Substitutions in a minibinder against a bacterial gamma carbonic anhydrase family protein

The target was a gamma carbonic anhydrase family protein from bacteria.

Target sequence: MILEYKGHRPKIGKNVFIAPTAVVIGKVDVGDNASIWYGSVIRGDRDTITIGENVNIQDNCILHTDPGQPVVIGDGATVGHAAVVHGCTVEKNSLIGIQAVVLNGAVIKEGSVVGSGAVVREGQRVGPFHLVAGVPAKLKKELDKSILRQHAGTTETYRQLAAEHRRIHSPVAGRAQRGEKNRGS

Starting binder sequence: MIKIRKYKYKGENFRIEPEYKDENSEDPEDVKIYIEYKGKWYDSEDPDMKLAFMLADYDDEEEVNNFVRIIYDVVEMYDKQGVLENDLFKEVEL

Folding the sequences together gives this model.
């Protein structure tokens, strides 16, 4: 569902997939070829949320803000299943692991990985090219730049998957005659 | 070199197969993930599940057990959404 809030409607780029159970509301910009998966809530009602090109926001994620604490997700980033990204910056080609939590003012720099289940504290800076894990998140190792190839692979996988899931939820193009005369197609 | 790792969580079995280039490699080059859920086995090609176990410290039992729990939560989420079987998550026989 794409919803206006107090005069602000989400701006959706080209070839974006938004699952029917996802909620995108308010001051949200979504870049081209991004995908937002089932059950996710992208709520730009207290500050802006900017989602770059080729980003995937996987199932049941929460992206939310506080005043002065926008969310910025750089191109090619991945936000793993059930992650919470709150008032922080995730730079390009970074990965937020499954069930990770990234809090206000944190910065996840390019090519970094926040391990599954990790909690990145308010104002914590990660990267570039760091793996952090745990509660609270701590540096586990420095990543070789070859990790960008794996991130690109994930991004491409989710672009292909988004195209397939879009077809599941689209009316069959040749089926306007299925008795839906008032649908306008 | 494939090193088979087996785990349990909430009565379900997990089979994680990190594959190493050789015996001196610290990180696997691929990982196979098999998850038992409600009497059926699933093969996961979910990139984030695979990445978690590709970057895991297998000598840190708490970290690996936490990853197993998190993977179970994703499977349960898929089930509740009615999308348990999808292009990245397919039933297999083990």
């Amino acid at each position: 569902m794409i919803l206006e809030y107090k005069g602000h409607r989400p701006k959706i780029g080209k070839n974006v997939f938004i699952a029917p159970t996802a909620v995108v509301i308010g001051k949200v910009d979504v870049g081209d070829n991004a995908s937002i998966w089932y059950g996710s809530v992208i709520r730009g009602d207290r500050d802006t949320i900017t989602i770059g090109e080729n980003v995937n926001i996987q199932d049941n994620c929460i992206l939310h803000t506080d005043p002065g604490q926008p969310v910025v997700i750089g191109d090619g980033a991945t936000v793993g299943h059930a992650a919470v990204v709150h008032g922080c910056t995730v730079e390009k080609n970074s990965l937020i692991g499954i069930q990770a939590v990234v809090l206000n003012g944190a910065v996840i720099k390019e090519g970094s990985v926040v391990g599954s289940g990790a909690v990145v504290r308010e104002g914590q800076r990660v990267g570039p090219f760091h793996l952090v894990a745990g509660v609270p998140a701590k540096l586990k190792k420095e990543l070789d730049k070859s990790i960008l190839r794996q991130h690109a692979g994930t991004t491409e996988t989710y672009r292909q998957l988004a195209a397939e899931h879009r077809r599941i939820h689209s009316p069959v193009a040749g089926r306007a005659q299925r008795g839906e005369k008032n649908r306008g197609s | 070199m494939i090193k088979i790792r087996k785990y349990k969580y909430k009565g379900e079995n997990f089979r994680i197969e990190p594959e190493y280039k050789d015996e001196n490699s610290e990180d696997p080059e691929d990982v196979k993930i098999y998850i038992e859920y409600k009497g059926k086995w699933y093969d996961s090609e979910d990139p984030d599940m695979k990445l978690a176990f590709m970057l895991a410290d297998y000598d840190d039992e708490e970290e690996v057990n936490n990853f197993v729990r998190i993977i179970y939560d994703v499977v349960e989420m898929y089930d509740k959404q009615g999308v348990l079987e999808n292009d990245l998550f397919k039933e297999v026989e083990l």

All structures and outcomes here were computed from models of the binding interface, and none was measured.

The first design carried M54Y, and its predicted effect was unfavorable for binding. M54, in the binder's first helix, had only grazed target Q150. With tyrosine there, the binder could not be placed reliably, so no new contacts were available to explain the loss. The starting binder remained the current lead.

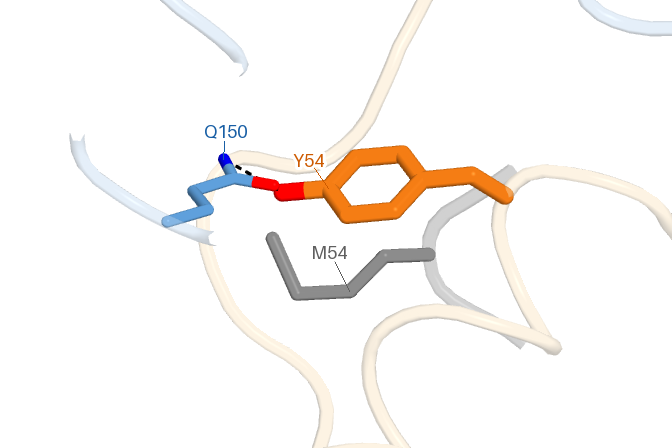
M54Y is shown near target Q150, with the old side chain gray, the new one orange and target residues blue. These views use one predicted model apiece and draw its polar contacts as dashes; a bond that most other predictions lack is treated as absent in the text.

Y78F seemed to enhance predicted affinity. In the binder's second helix, both tyrosine and phenylalanine rested against target H81, although binder M77 lost its contact with target D59. Removing the hydroxyl may have spared the cost of partly burying a polar group while preserving the ring contact. This design became the current lead.

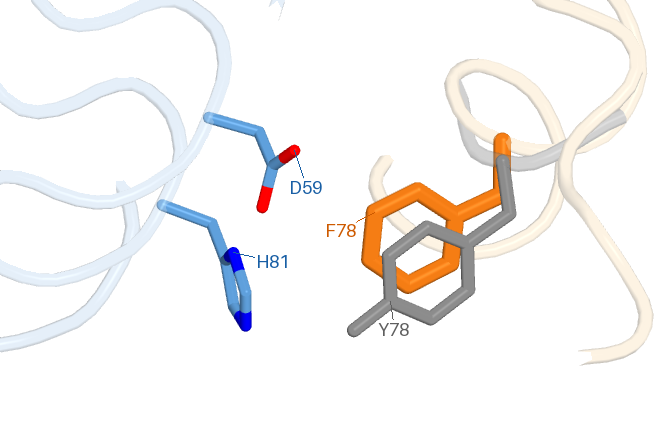
Y78F is shown with target D59 and H81.

Following D27K+D46T+F78P, the complex showed severely impaired binding in the prediction. Binder D27 had formed a salt bridge with target K141, D46 had hydrogen-bonded to target H81, and F78 had leaned on the same histidine. No dependable arrangement emerged for the variant. Charge reversal, a lost hydrogen bond or a proline within a helix could each have been responsible.

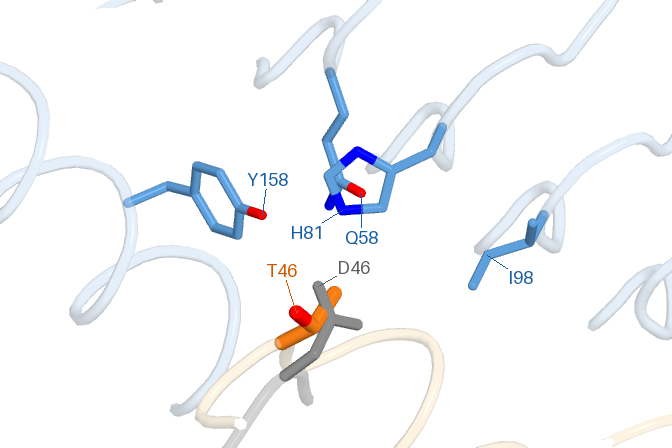
D46T is shown with target Q58, H81, I98 and Y158.

The computed effect of D48P was strongly favorable for binding. In the binder's first helix, D48 had hydrogen-bonded to target Q58 and touched I98, whereas proline packed against both. Binder D46 gained a hydrogen bond to target Y158, L51 reached target V113, and M77 regained target D59. Proline is often tolerated near the start of a helix, and its rigid, uncharged ring probably fitted beside I98 better than a carboxylate. D48P joined Y78F in the current lead.

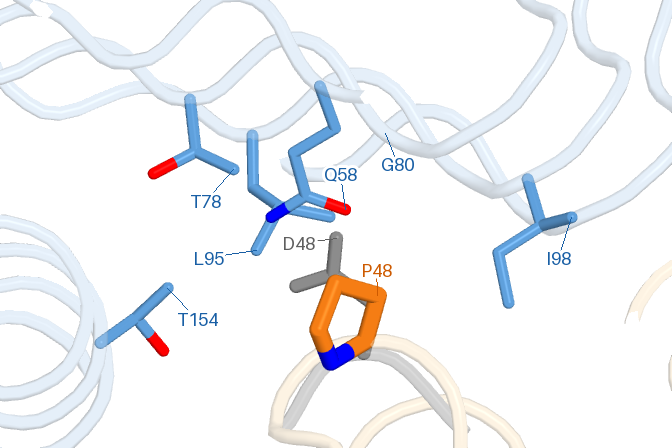
D48P is shown with target Q58, L95, I98 and nearby residues.

M54T appeared to diminish modelled affinity. Threonine, like methionine before it, made only glancing contact with target Q150, so the contacts did not explain the result. Methionine may have supported the binder's first helix better than either threonine or tyrosine.

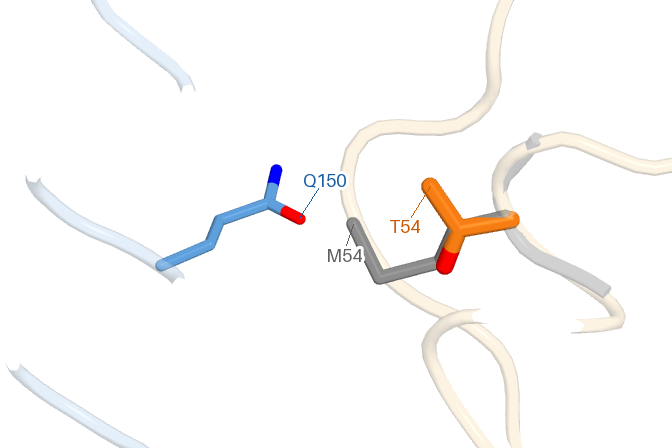
M54T is shown beside target Q150.

After D46F+R69A+I70R, predicted binding was greatly impaired. Binder D46 had hydrogen-bonded to target H81 and Y158, R69 had skimmed target Q99, and I70 had nestled against target I98, Q99 and S116. The variant's placement was uncertain. Phenylalanine could not supply those hydrogen bonds, and arginine put a charge at a packing position, but the individual effects could not be separated.

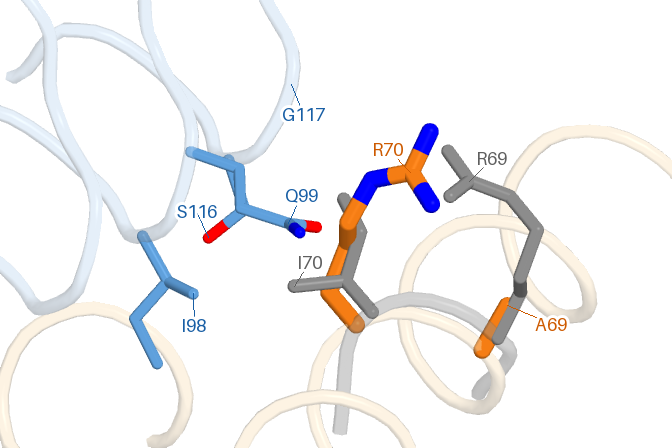
I70R and R69A are shown with target I98, Q99, S116 and G117.

For D46Y alone, the expected effect was strongly unfavorable for binding. The substitution removed the loop aspartate that had linked target H81 and Y158, and no reliable model of the complex resulted. Although tyrosine can form hydrogen bonds, its bulky ring probably could not reproduce the geometry of a short carboxylate.

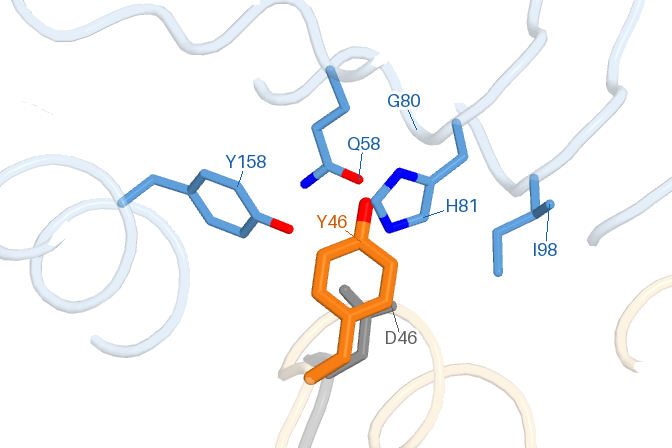
D46Y, laid onto the earlier design's pose, is shown with target Q58, H81, I98 and Y158.

F78S seemed to diminish predicted affinity sharply. Phenylalanine had lain against target H81, but serine found no lasting partner on the target. Binder M77 also lost target D59, and L88 lost target T157 and Y158. The ring therefore appeared to help hold neighboring parts of the binder in place, besides making its own contact.

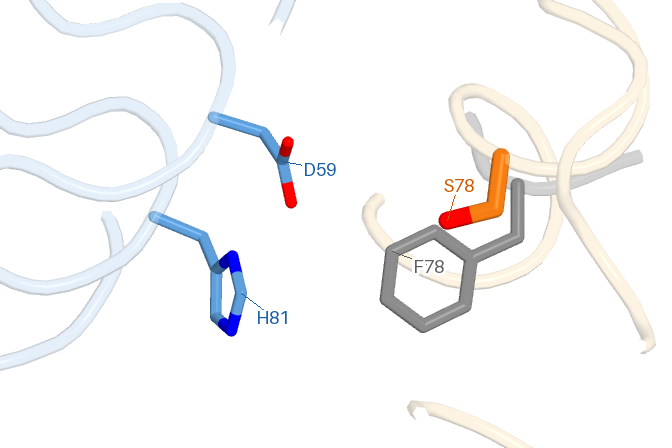
F78S is shown with target D59 and H81.

Following L55K, the modelled complex showed much poorer binding. From the binder's first helix, leucine had covered a hydrophobic patch formed by target V113, L131 and L143, of which lysine retained only L131. A new contact between binder Q81 and target Y38 did not make up the difference. A charged side chain was probably a poor match for this nonpolar surface.

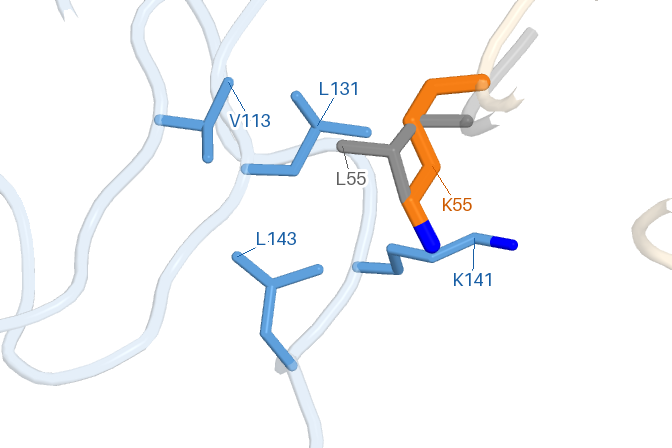
L55K is shown with target V113, L131, K141 and L143.

The predicted effect of D46T+M49L+M77R was highly unfavorable for binding. In the current lead, D46 bonded to target H81 and Y158, M49 brushed target I98, and M77 lay across target D59, N60 and H81. The variant could not be positioned with confidence. Losing D46 was a plausible cause, given D46Y, but the other substitutions may also have contributed.

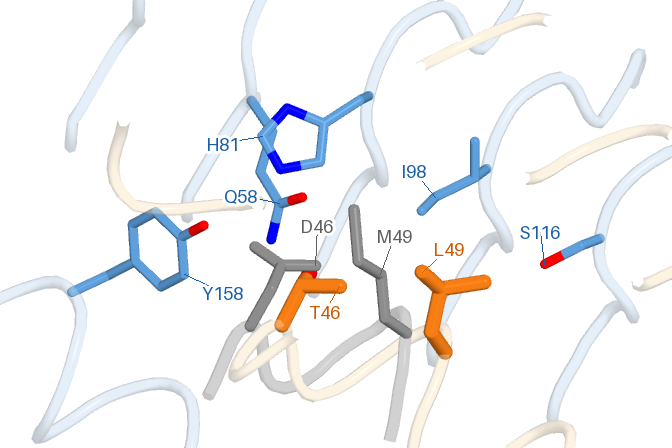
D46T and M49L are shown with target Q58, H81, I98, S116 and Y158.

F78Y appeared to lower computed affinity. Where phenylalanine had packed against target H81, the restored tyrosine only lightly touched H81 and D59. The preference for phenylalanine thus held with P48 present, again suggesting that the hydroxyl was unwelcome here.

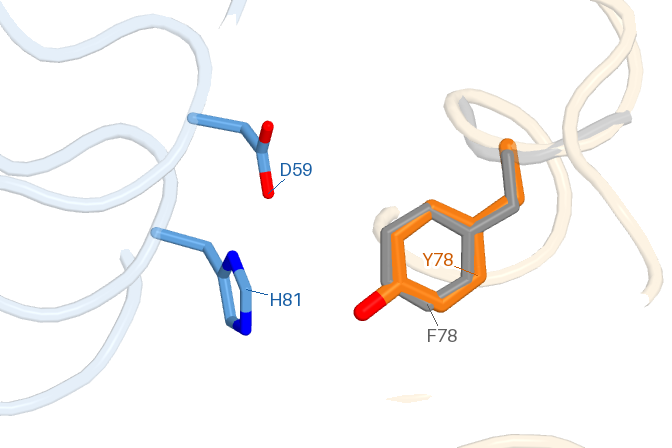
F78Y is shown with target D59 and H81.

With V74L, the complex showed impaired binding in the model. Both side chains contacted target H81 and I98, but binder D73 lost its hydrogen bond to target Q99, and M77 lost target D59. The larger leucine may have nudged the second helix out of position. Even a conservative substitution could keep its own contacts while disturbing those of its neighbors.

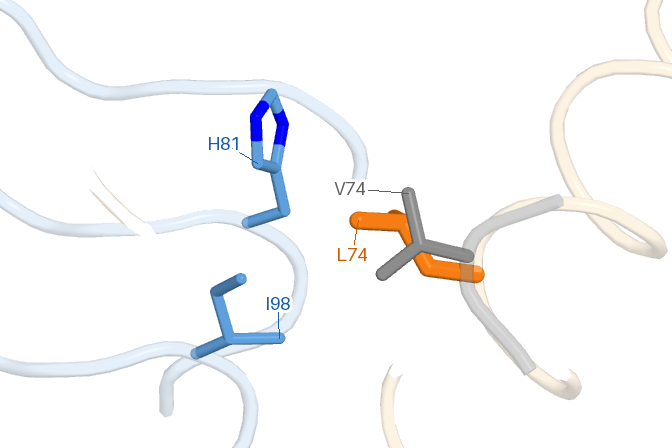
V74L is shown with target H81 and I98.

D46Q was computed to be strongly unfavorable for binding. Aspartate had hydrogen-bonded to target H81 and Y158, while the glutamine variant gave no trustworthy bound structure. Glutamine is polar but longer and uncharged. Together with D46Y, this suggested that the site depended on the short reach of aspartate, its charge, or both.

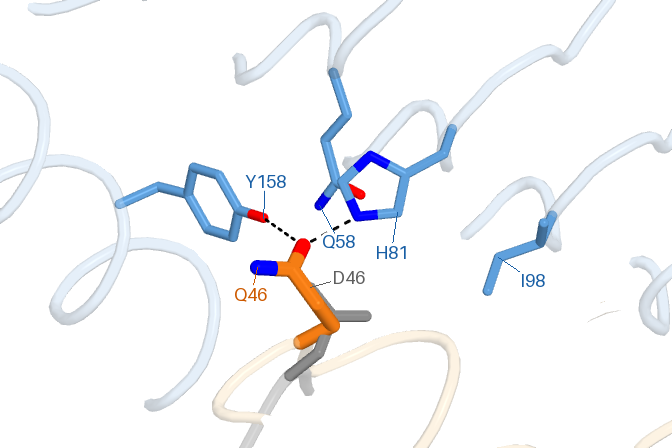
D46Q is shown with target Q58, H81, I98 and Y158.

D73T seemed to reduce predicted affinity. The aspartate in the binder's second helix had hydrogen-bonded to target Q99, which threonine scarcely reached. Loss of that bond was the likely cost, perhaps compounded by threonine's weaker preference for helices.

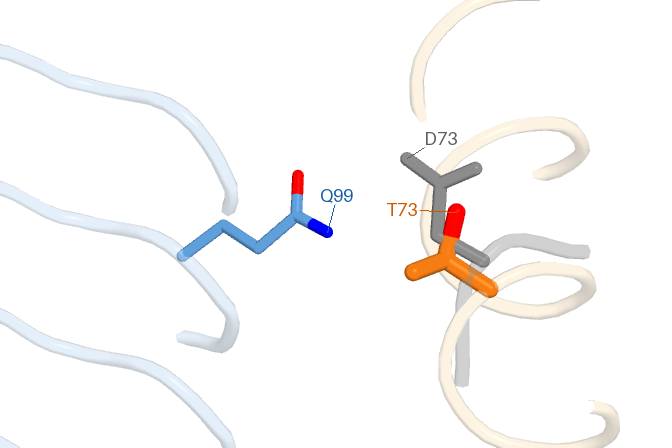
D73T is shown beside target Q99.

Following F67L+I71M+D87K, the modelled complex showed improved binding. Binder L67 kept only a trace of the contact F67 had made with target S116, while M71 packed against target I98, where I71 had lacked a steady partner. In the binder's loop, D87 had sat near the like charge of target E164, whereas K87 formed a salt bridge with target D59. Better charge pairing and added packing were both plausible reasons, though neither was tested alone. All three substitutions entered the current lead.

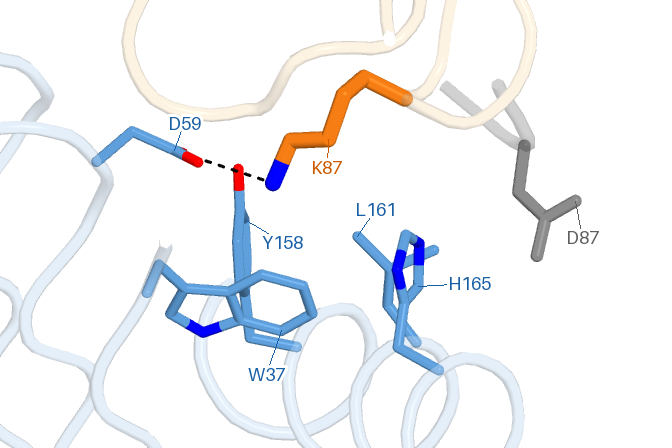
D87K is shown with target W37, D59, Y158, L161 and H165, with the old binder laid onto the new pose.

The expected effect of D73E+F78D+N86H was unfavorable for binding. Binder E73 kept the hydrogen bond to target Q99, and H86 kept a backbone hydrogen bond to target H165 while adding contact with I168. However, D78 replaced a ring packed against target D59 and H81 with a negative charge close to D59. Binder V83 gained target Y38, but P47 lost target Y158 and V74 lost target I98. F78D was the likeliest cause, although this design did not isolate it, and the current lead stood.

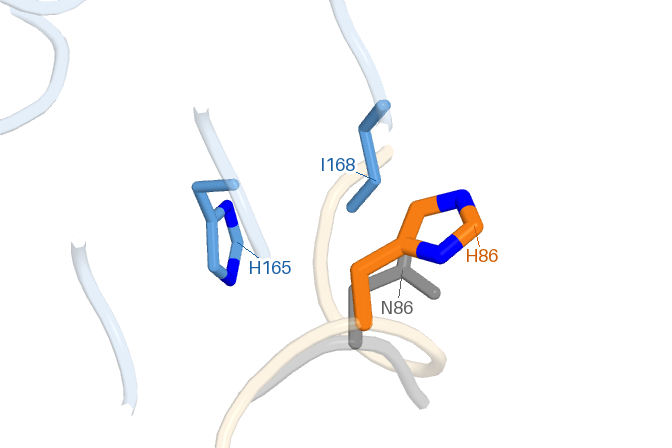
N86H is shown with target H165 and I168.

The best design overall carried D48P+F67L+I71M+Y78F+D87K. Its predicted binding ranked far above that of the starting binder, and its interface was modelled with confidence.

Best binder sequence: MIKIRKYKYKGENFRIEPEYKDENSEDPEDVKIYIEYKGKWYDSEDPPMKLAFMLADYDDEEEVNNLVRIMYDVVEMFDKQGVLENKLFKEVEL

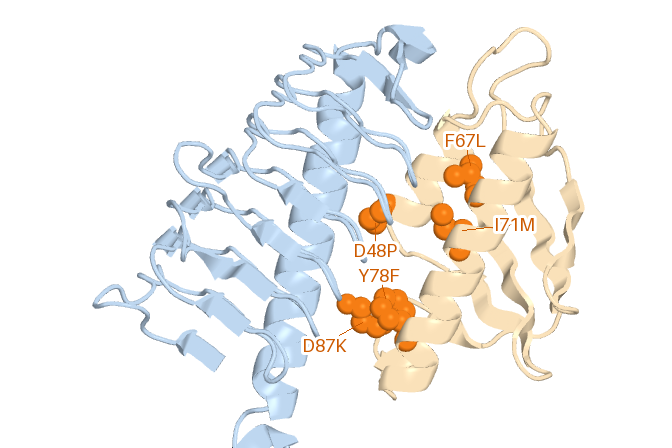
The whole final complex is shown with the target pale blue, the binder pale orange and the side chains that differ from the start as orange spheres.

The predictions favored a binder that surrounded target H81 with a short, acidic D46 and the nonpolar V74, M77 and F78. They preferred proline at binder position 48, against target Q58 and I98, and leucine at 55, on the hydrophobic patch around target V113 and L131. Position 73 was best served by a side chain able to hydrogen-bond to target Q99, and methionine was preferred at 54 despite its faint contact. M71 near target I98 and K87 opposite target D59 were favored as a group with L67. Binder P47, L51, I70 and L88 supplied further packing, and D27 and E63 paired with target K141 and K140, though none of these was varied alone.

The predictions argued against replacing binder D46, putting lysine at 55, enlarging V74 to leucine, or exchanging F78 for a smaller or more polar side chain. They also suggested keeping negative charges on the binder away from target D59 and E164, although that evidence came only from combined substitutions.